# Fitting a minibinder to an enoyl reductase

The target surface covered here consists of a short, largely hydrophobic strand and the helices and loops around it. It belongs to a bacterial enoyl-(acyl carrier protein) reductase, and the sequence shown may be just one domain of the protein.

Target sequence: MPHLKPGAAIINTSSVEAYTPSEAFLDYAQTKACIVAFTKSLAKQVAEQGIRVNAVAPGPFWTPMQTTGWADFSRFGNETPLGRPGQPAELGPLYVFLASQESSYATGQVYGASGGEGQP

Starting minibinder, 76 residues: SNKNLFSPKDPYTPPLFINLPAADYSLRAVRELAESVARYMREYLERKVGRKVKEINVRIEERDGVYTIIHEARFP

Predicted complex (target, then binder):
């Protein structure tokens, strides 16, 4: 692990599948749920060092991000409450917020960006 | 101690570490996320914090099946 300074931010990437798993993605959902647990445990271990650890749980995004077993791109994101996939640019602000002191009290949490599909 | 996690004079704390499992994300996808975050980080620092940014240094490392994106803002 690199040396981390007080105030550093670590953001792990999980998925909405950790909370609303589909029958088609069983192994993927297990892996993403492990990331949630790891995030929460690590946050507790490093909090006294002034280091915050959170996770982002993305939903469907128009991106070359690959997910294991995702083969049905023709319906990608259309069934979310927002009716569309997210754009990669819509994730950046969330990561920067979680890095900044505007989220200084946020650690050990999971933040969804999912168009309303699946909730942490 | 963790009592000094918030500093009103320095509201932004670089660097940022973003972890993505390599089994689930291609390097191309990791690079696209890194670029999106860097773009918004510059906008945030210049428009909301009021600090001119020389560059956003971005590194991608892979260790033990995890990509880590590291962002560091550099100022004049």
């Amino acid at each position: 692990m690199p040396h981390l300074k007080p105030g550093a931010a670590i953001i792990n990437t999980s998925s909405v599948e950790a909370y609303t798993p589909s029958e088609a993605f069983l192994d993927y959902a297990q892996t993403k749920a492990c990331i949630v647990a790891f995030t929460k445990s690590l946050a507790k271990q490093v909090a006294e060092q002034g280091i915050r650890v959170n996770a982002v749980a993305p939903g469907p995004f128009w991106t070359p991000m690959q997910t294991t077993g995702w083969a049905d791109f023709s319906r990608f994101g259309n069934e979310t409450p927002l009716g569309r996939p997210g754009q990669p640019a819509e994730l950046g602000p969330l990561y920067v917020f979680l890095a900044s002191q505007e989220s200084s009290y946020a650690t050990g949490q999971v933040y969804g960006a999912s168009g309303g599909e699946g909730q942490p | 101690s963790n009592k000094n996690l918030f500093s009103p004079k320095d509201p932004y704390t670089p660097p940022l570490f973003i972890n993505l499992p390599a089994a689930d994300y291609s390097l191309r996808a990791v690079r696209e996320l890194a670029e999106s975050v860097a773009r918004y980080m510059r906008e945030y620092l210049e428009r909301k914090v009021g600090r001119k940014v020389k560059e956003i240094n971005v590194r991608i490392e892979e260790r033990d099946g995890v990509y880590t994106i590291i962002h560091e803002a550099r100022f004049p």

At the start, binder Phe17 and Asn19 pair with the target strand through backbone hydrogen bonds to Ala9, Ile11 and Thr13. A binder helix carrying Leu33, Val37, Tyr40 and Tyr44 lies along the target helix around Tyr95.

Each step makes replacements in the parent sequence, meaning the best binder so far, and is compared with it. Every structure, and every gain, loss or lack of change, is computed rather than measured.

## Step 1: p.Ala23Gly

Does p.Ala23Gly favour binding or disfavour it?

Result: Neither, the prediction suggests. This binder loop position has no lasting contact with the target as alanine or as glycine, so removing the methyl group takes nothing from the interface. The parent sequence stays.

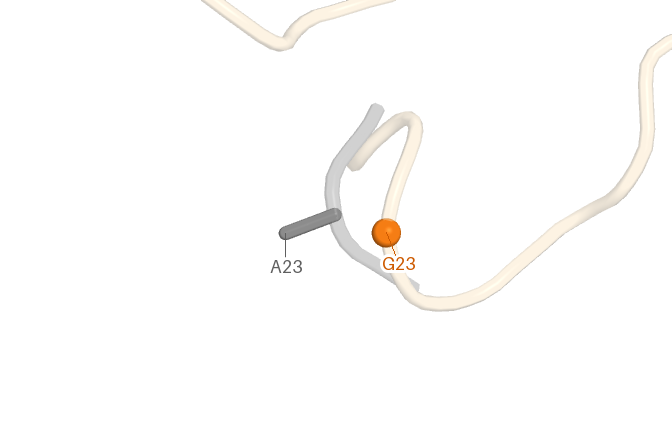
The p.Ala23Gly site, old side chain gray and new orange; target residues, blue in close-ups, are too distant to be drawn here. Here and below, any dashes link polar atoms that lie close in one sampled model; the text goes by what most predictions agree on, which may be fewer bonds.

## Step 2: p.Leu5Pro and p.Ile18Leu

Briefly, what do p.Leu5Pro and p.Ile18Leu do to binding?

Result: They are predicted to impair it. Leu5, in a binder loop, rests against target Gly50 and makes a backbone hydrogen bond to target Gln101, whereas proline only grazes Gln101. On the binder strand, Leu18 meets target Tyr95 as isoleucine does. Binder Glu32 also loses target Pro64. Proline's restricted backbone may be the cost, but neither replacement is tested alone, and both are dropped.

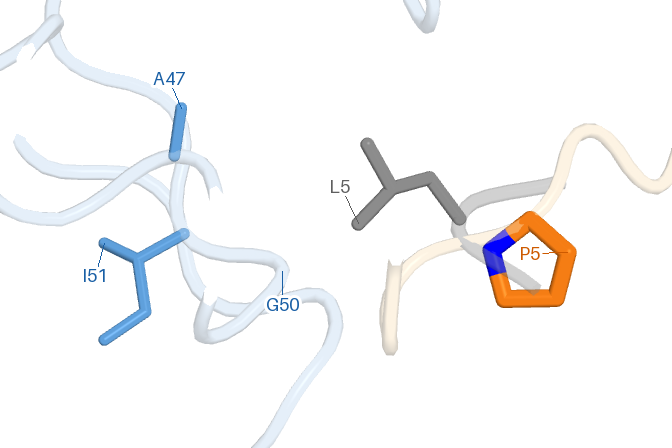
The p.Leu5Pro site with target Ala47, Gly50 and Ile51.

## Step 3: p.Leu16Ile and p.Asn19Arg

Good or bad for binding: p.Leu16Ile with p.Asn19Arg?

Result: Neither good nor bad, as modelled. On the binder strand, Ile16 keeps target Ala99 but gives up Ala9 and Ile11. Binder Arg19 preserves asparagine's hydrogen bonds to target Ile11, Asn12 and Thr13, and adds packing against Ile10. The binder helix loses touch with target Pro64 and Gly92. Gains and losses may cancel, and the parent sequence stays.

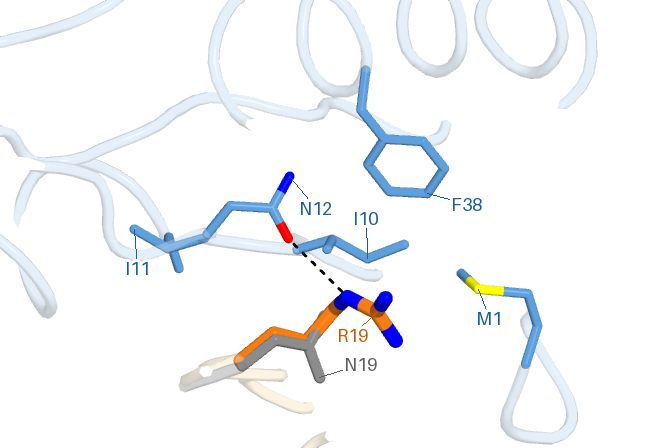
The p.Asn19Arg site with target Ile10, Ile11, Asn12 and Phe38.

## Step 4: p.Phe17Tyr and p.Ser26Glu

Do p.Phe17Tyr and p.Ser26Glu favour binding or disfavour it?

Result: They favour it, by prediction. Binder Tyr17 keeps the strand pairing and the contacts with target Leu4 and Ile10, while trading target Pro2 for Ala8. In a binder loop, Glu26 brushes target Met65 where serine brushes Pro64. A salt bridge also appears between binder Glu72 and target Lys5. An aromatic ring with a polar tip may suit this hydrophobic patch, though the credit cannot be divided. Both replacements enter the parent sequence.

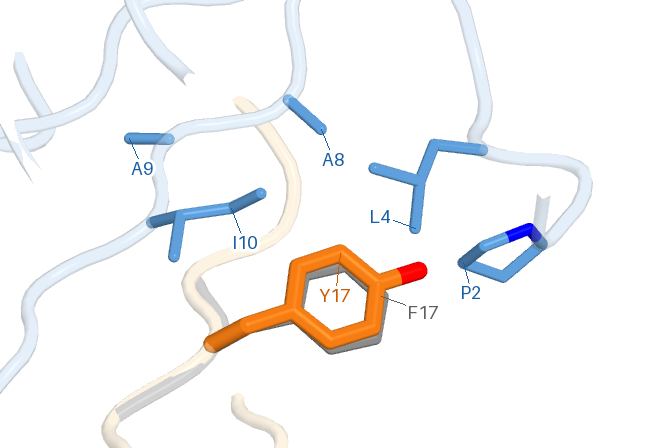
The p.Phe17Tyr site with target Pro2, Leu4, Ala8 and Ile10.

## Step 5: p.Asn19Ala and p.Val37Phe

In short, how do p.Asn19Ala and p.Val37Phe affect binding?

Result: They greatly impair predicted binding. In the parent sequence, Asn19 hydrogen-bonds to the target strand, and Val37, on the binder helix, sits against target Tyr95. The variant cannot be placed reliably on the target, so its contacts are unknown. Losing the polar side chain, crowding the helix with a ring, or both could be responsible. Neither is kept.

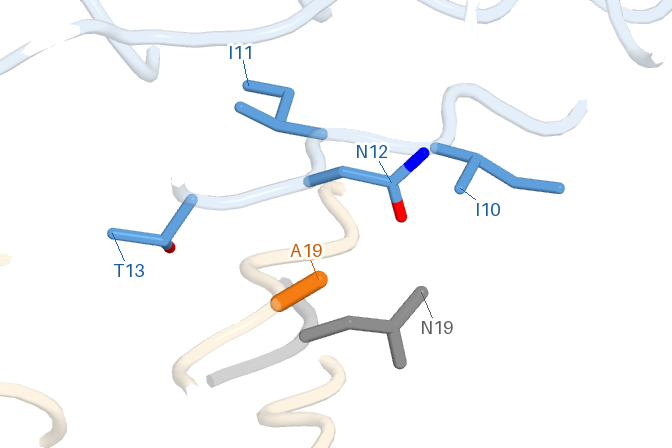
The p.Asn19Ala variant laid onto the earlier design's pose, with target Ile10 to Thr13.

## Step 6: p.Thr13Tyr and p.Glu26Lys

Are p.Thr13Tyr and p.Glu26Lys good or bad for binding?

Result: Bad, in the prediction. Both lie in binder loops. Tyr13 reaches target Ser100 where threonine has no steady partner, and Lys26 loses glutamate's faint contact with target Met65. Binder Leu33 parts from target Leu91, and the salt bridge to target Lys5 disappears. An added contact evidently need not improve the whole design, and the parent sequence stays.

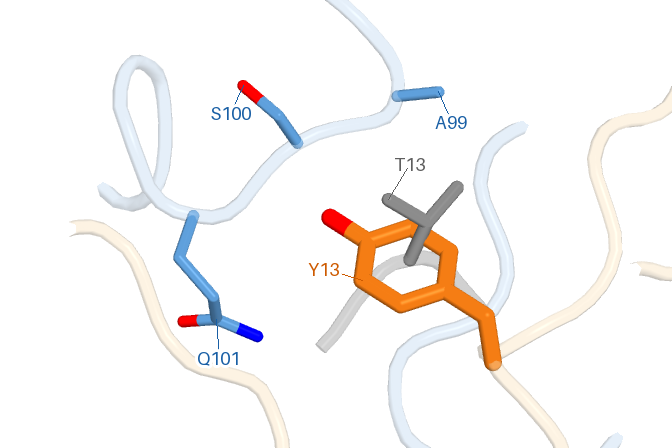
The p.Thr13Tyr site, the old binder laid onto the new pose, with target Ala99, Ser100 and Gln101.

## Step 7: p.Tyr17Ile and p.Leu20Ala

Do p.Tyr17Ile and p.Leu20Ala favour binding or disfavour it?

Result: They are predicted to disfavour it strongly. On the binder strand, Ile17 keeps its backbone bonds and touches target Pro2 and Leu4, but no longer Ala8 or Ile10. Binder Ala20 scarcely reaches target Thr13, which leucine lies against. Binder Pro15 and Leu16 both lose target Ala9, and the salt bridge to target Lys5 goes. Despite new contacts elsewhere, the smaller side chains probably leave the paired strands poorly packed. Both are dropped.

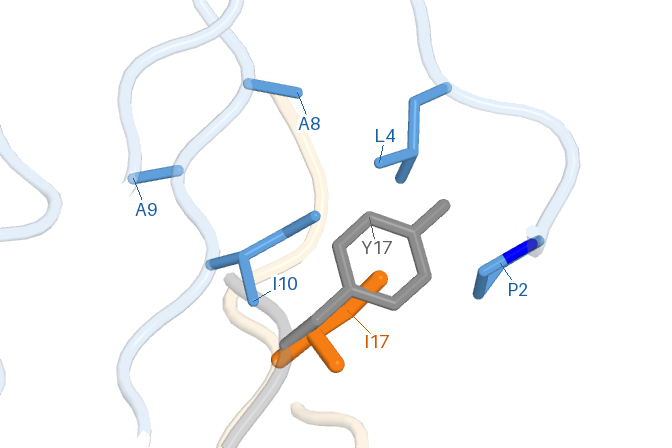
The p.Tyr17Ile site with target Pro2, Leu4, Ala8 and Ile10.

## Step 8: p.Asp24Phe and p.Val37Leu

Briefly, what do p.Asp24Phe and p.Val37Leu mean for binding?

Result: They impair it severely in the model, and no dependable bound arrangement emerges. Asp24, in a binder loop, rests on target Tyr28 and forms a salt bridge with target Lys32, which phenylalanine cannot do. Binder Leu37 adds bulk where valine meets target Tyr95. Either could explain the loss, and neither is carried forward.

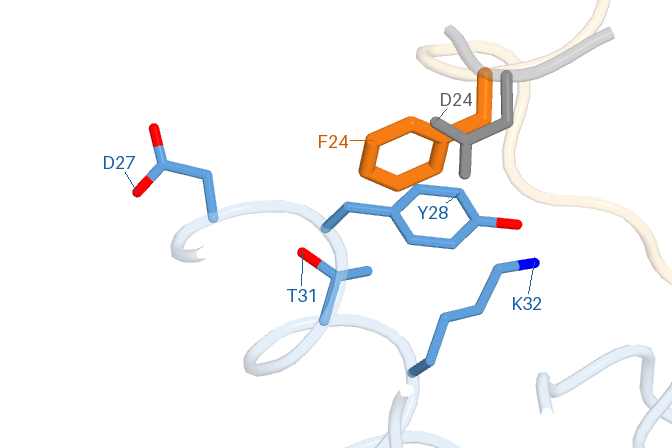
The p.Asp24Phe site with target Asp27, Tyr28, Thr31 and Lys32.

## Step 9: p.Pro11Lys

Good or bad for binding: p.Pro11Lys?

Result: Good, as computed. Proline in this binder loop only skims target Gln101, lysine has no stable target contact, and binder Glu72 loses its salt bridge with target Lys5. The gain belongs to this single replacement, but the contacts do not explain it. Lys11 joins the parent sequence.

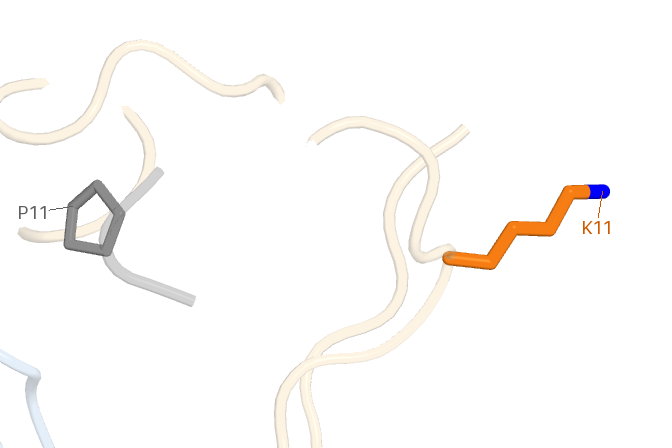
The p.Pro11Lys site, the old binder laid onto the new pose, with no target residue near enough to draw.

## Step 10: p.Ser7Asn

Does p.Ser7Asn favour binding or disfavour it?

Result: Neither, it seems from the prediction. One small polar residue replaces another in a binder loop, and neither engages the target consistently. The parent sequence keeps Ser7.

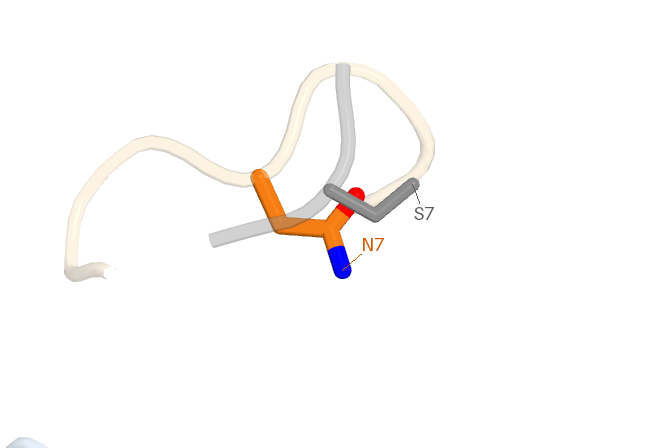
The p.Ser7Asn site, with no target residue near enough to draw.

## Step 11: p.Tyr17Arg and p.Leu33His

In brief, how does binding fare with p.Tyr17Arg and p.Leu33His?

Result: It is predicted to be much impaired. In the current parent sequence, Tyr17 contacts target Pro2, Leu4, Ala8 and Ile10 and hydrogen-bonds to the backbone of target His3. Arginine retains only the Leu4 contact and the backbone pairing with target Ile11. On the binder helix, His33 keeps target Leu91 and Tyr95 and adds Met65. The binder shifts, gaining contacts at target Gln101 and Glu102 but losing its pairing with target Ala9. A flexible, charged chain is probably a poor substitute for the ring, though histidine may contribute. Both are dropped.

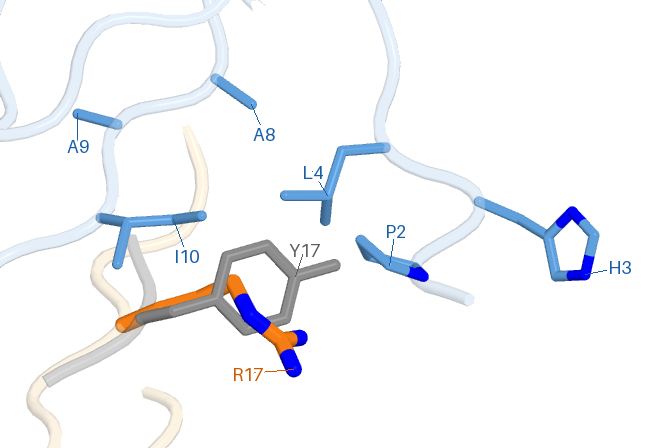
The p.Tyr17Arg site with target Pro2 to Leu4 and Ala8 to Ile10.

## Step 12: p.Tyr17Asp and p.Asn19Asp

Good or bad for binding: p.Tyr17Asp with p.Asn19Asp?

Result: Very bad, by prediction. Both binder positions normally pair with the target strand, and the variant finds no trustworthy placement. Removing the ring and bringing negative charges up to a mostly hydrophobic surface is a plausible cause, since carboxylates are costly to take out of water. The parent sequence stays.

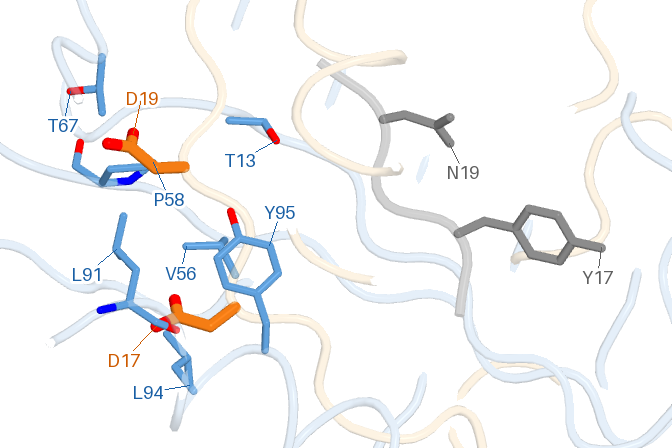
The p.Tyr17Asp and p.Asn19Asp variant laid onto the earlier design's pose, with target residues including Thr13, Val56, Leu91 and Tyr95.

## Step 13: p.Pro15Trp and p.Tyr40Gln

Do p.Pro15Trp and p.Tyr40Gln favour binding or disfavour it?

Result: They strongly disfavour modelled binding. In the loop before the binder strand, Trp15 keeps proline's contacts with target Lys5, Ala8 and Ala9, but neighbouring binder Pro14 loses target Gly7. On the binder helix, Gln40 holds target Gly92 and Pro93 but loses Val96, while binder Ala29 picks up target Pro64. The loss of proline's rigidity or of tyrosine's broad face may matter. Neither replacement is kept.

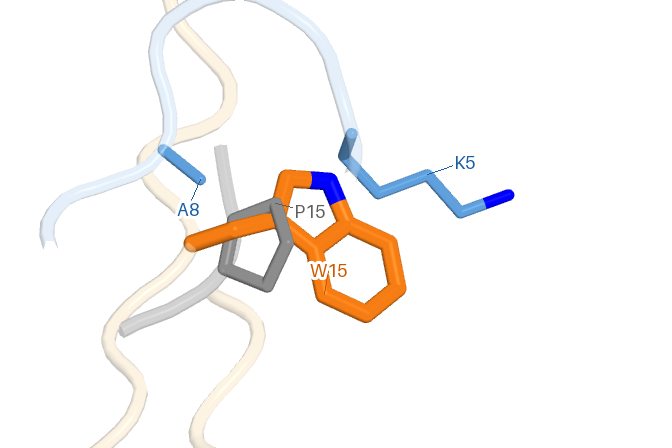
The p.Pro15Trp site with target Lys5 and Ala8.

## Step 14: p.Pro15Val and p.Tyr40Phe

Briefly, what do p.Pro15Val and p.Tyr40Phe do to binding?

Result: They are expected to impair it greatly. Binder Val15 keeps target Lys5 and Ala9 but loses Ala8, and binder Phe40 keeps target Gly92 and Pro93 but loses Val96. Contacts with target Gly7 and Leu91 also go, although the salt bridge to target Lys5 returns. Keeping a ring at position 40 does not rescue this pair, which suggests that the proline, the tyrosine hydroxyl or both are useful. The parent sequence stays.

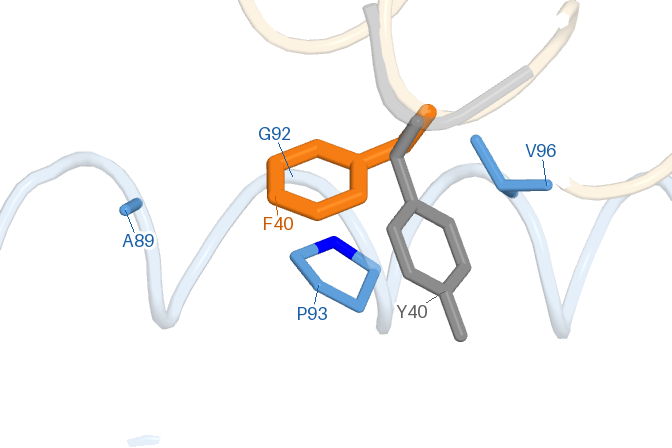
The p.Tyr40Phe site with target Ala89, Gly92, Pro93 and Val96.

## Step 15: p.Tyr25Leu and p.Tyr40Arg

Are p.Tyr25Leu and p.Tyr40Arg good or bad for binding?

Result: Very bad, as computed. Tyr25, in a binder loop, lies against target Thr13, whereas leucine only brushes target Thr63 and Met65. Binder Arg40 keeps tyrosine's contacts with target Gly92, Pro93 and Val96, but brings a charge to that nonpolar patch. The lost packing or the added charge could account for the decline. Both are dropped.

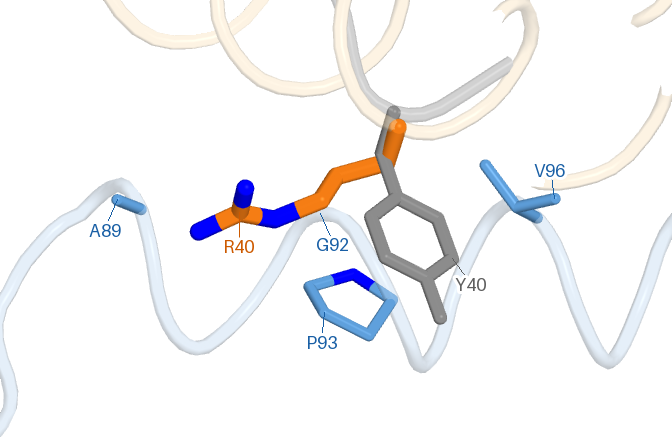
The p.Tyr40Arg site with target Ala89, Gly92, Pro93 and Val96.

## Step 16: p.Phe6Ser and p.Val37Trp

Do p.Phe6Ser and p.Val37Trp favour binding or disfavour it?

Result: They disfavour it, in the prediction. Binder loop position 6 has no steady target partner in the parent sequence or the variant. Binder Trp37 keeps target Tyr95, adds Leu91 and Gly92, and hydrogen-bonds to the backbone of target Pro88. However, binder Leu33 leaves target Leu91 and Tyr95 for Pro88, so the large ring seems to gain its contacts at a neighbour's expense. Neither replacement is kept.

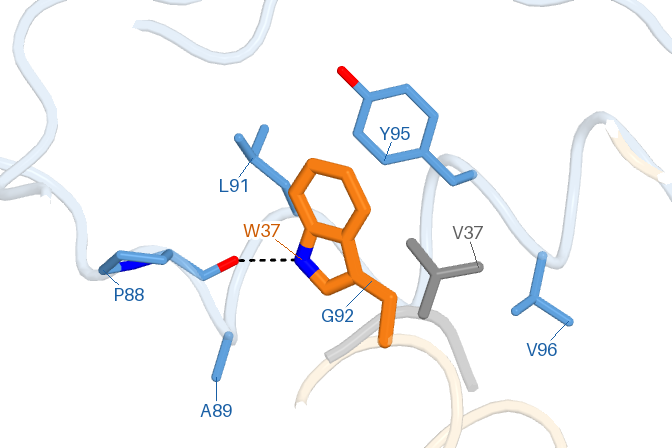
The p.Val37Trp site with target Pro88, Leu91, Gly92 and Tyr95.

## Step 17: p.Leu20Met and p.Pro21Arg

In short, how do p.Leu20Met and p.Pro21Arg affect binding?

Result: They are predicted to improve it. On the binder strand, Met20 touches target Thr13 more lightly than leucine does. Binder Pro21 only grazes target Thr13, Lys32 and Ile35, whereas arginine settles against Thr31 and Ile35 on a target helix. Its longer reach is a plausible source of the gain, although it is not tested alone. Both replacements enter the parent sequence.

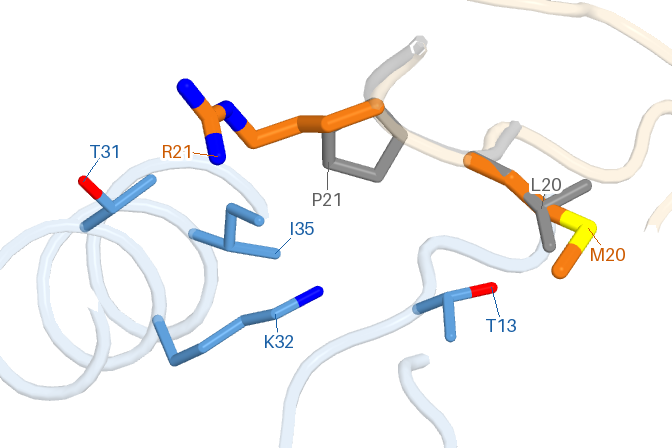
The p.Pro21Arg and p.Leu20Met sites with target Thr13, Thr31, Lys32 and Ile35.

## Step 18: p.Glu26Gln and p.Arg39His

Good or bad for binding: p.Glu26Gln with p.Arg39His?

Result: Neither good nor bad, as modelled. In the binder loop, glutamate skims target Pro64, and glutamine skims both Pro64 and Met65. Position 39 on the binder helix makes no lasting target contact with either side chain. The parent sequence stays.

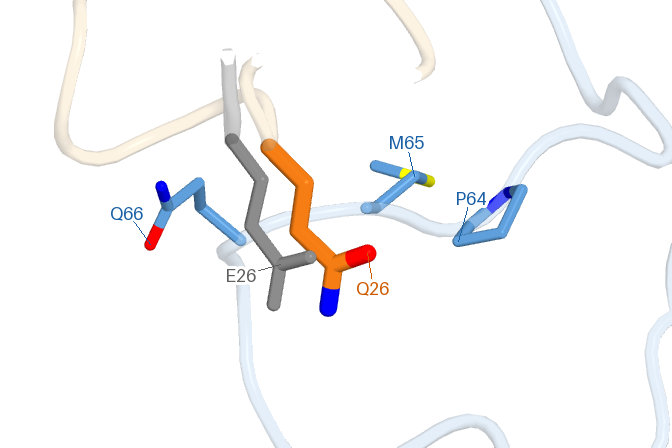
The p.Glu26Gln site with target Pro64, Met65 and Gln66.

## What does this target want from a binder?

The best design overall comes from step 17 and carries p.Pro11Lys, p.Phe17Tyr, p.Leu20Met, p.Pro21Arg and p.Ser26Glu. Its predicted binding is far better than that of the starting design, and its interface is modelled with confidence.

Final binder: SNKNLFSPKDKYTPPLYINMRAADYELRAVRELAESVARYMREYLERKVGRKVKEINVRIEERDGVYTIIHEARFP

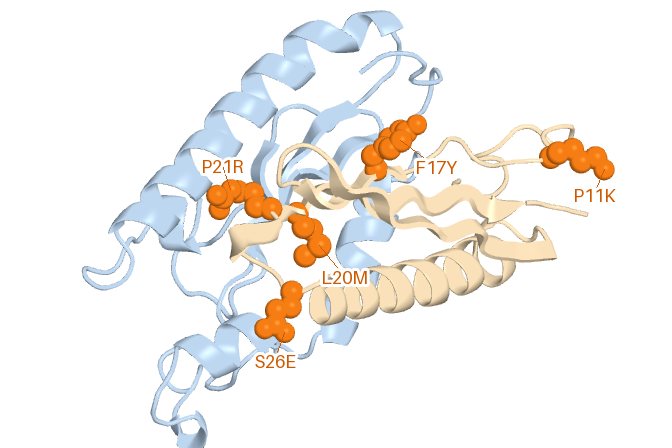
The whole final complex, target pale blue and binder pale orange, with side chains that differ from the start as orange spheres.

The predictions favour a binder whose backbone at positions 15, 17 and 19 pairs with target Ala9, Ile11 and Thr13. Binder position 17 does best with an aromatic ring against target Leu4 and Ile10, and position 19 with a side chain such as asparagine or arginine that hydrogen-bonds to target Asn12. Hydrophobic binder residues at 16 and 18 cover target Ala99 and Tyr95. Further along, the favoured design sets Arg21 against target Thr31 and Ile35, Asp24 by target Lys32, and Tyr25 on target Thr13.

On the binder helix, the predictions favour the aliphatic Leu33 and compact Val37 at target Tyr95, with Tyr40 over target Gly92 and Pro93. Binder Tyr44, never varied, covers target Val96, Ser100 and Glu102. Lysine is preferred to proline at binder position 11 for no evident structural reason, while the mild changes at 7, 23 and 39 make little difference.

The predictions argue against losing the ring at binder position 17, putting alanine or aspartate at 19, shrinking 20, enlarging 37, or giving up Pro15, Asp24, Tyr25, Leu33 or Tyr40. These warnings all come from paired replacements, so they are firmest at positions 17, 37 and 40, where different pairs repeatedly point the same way.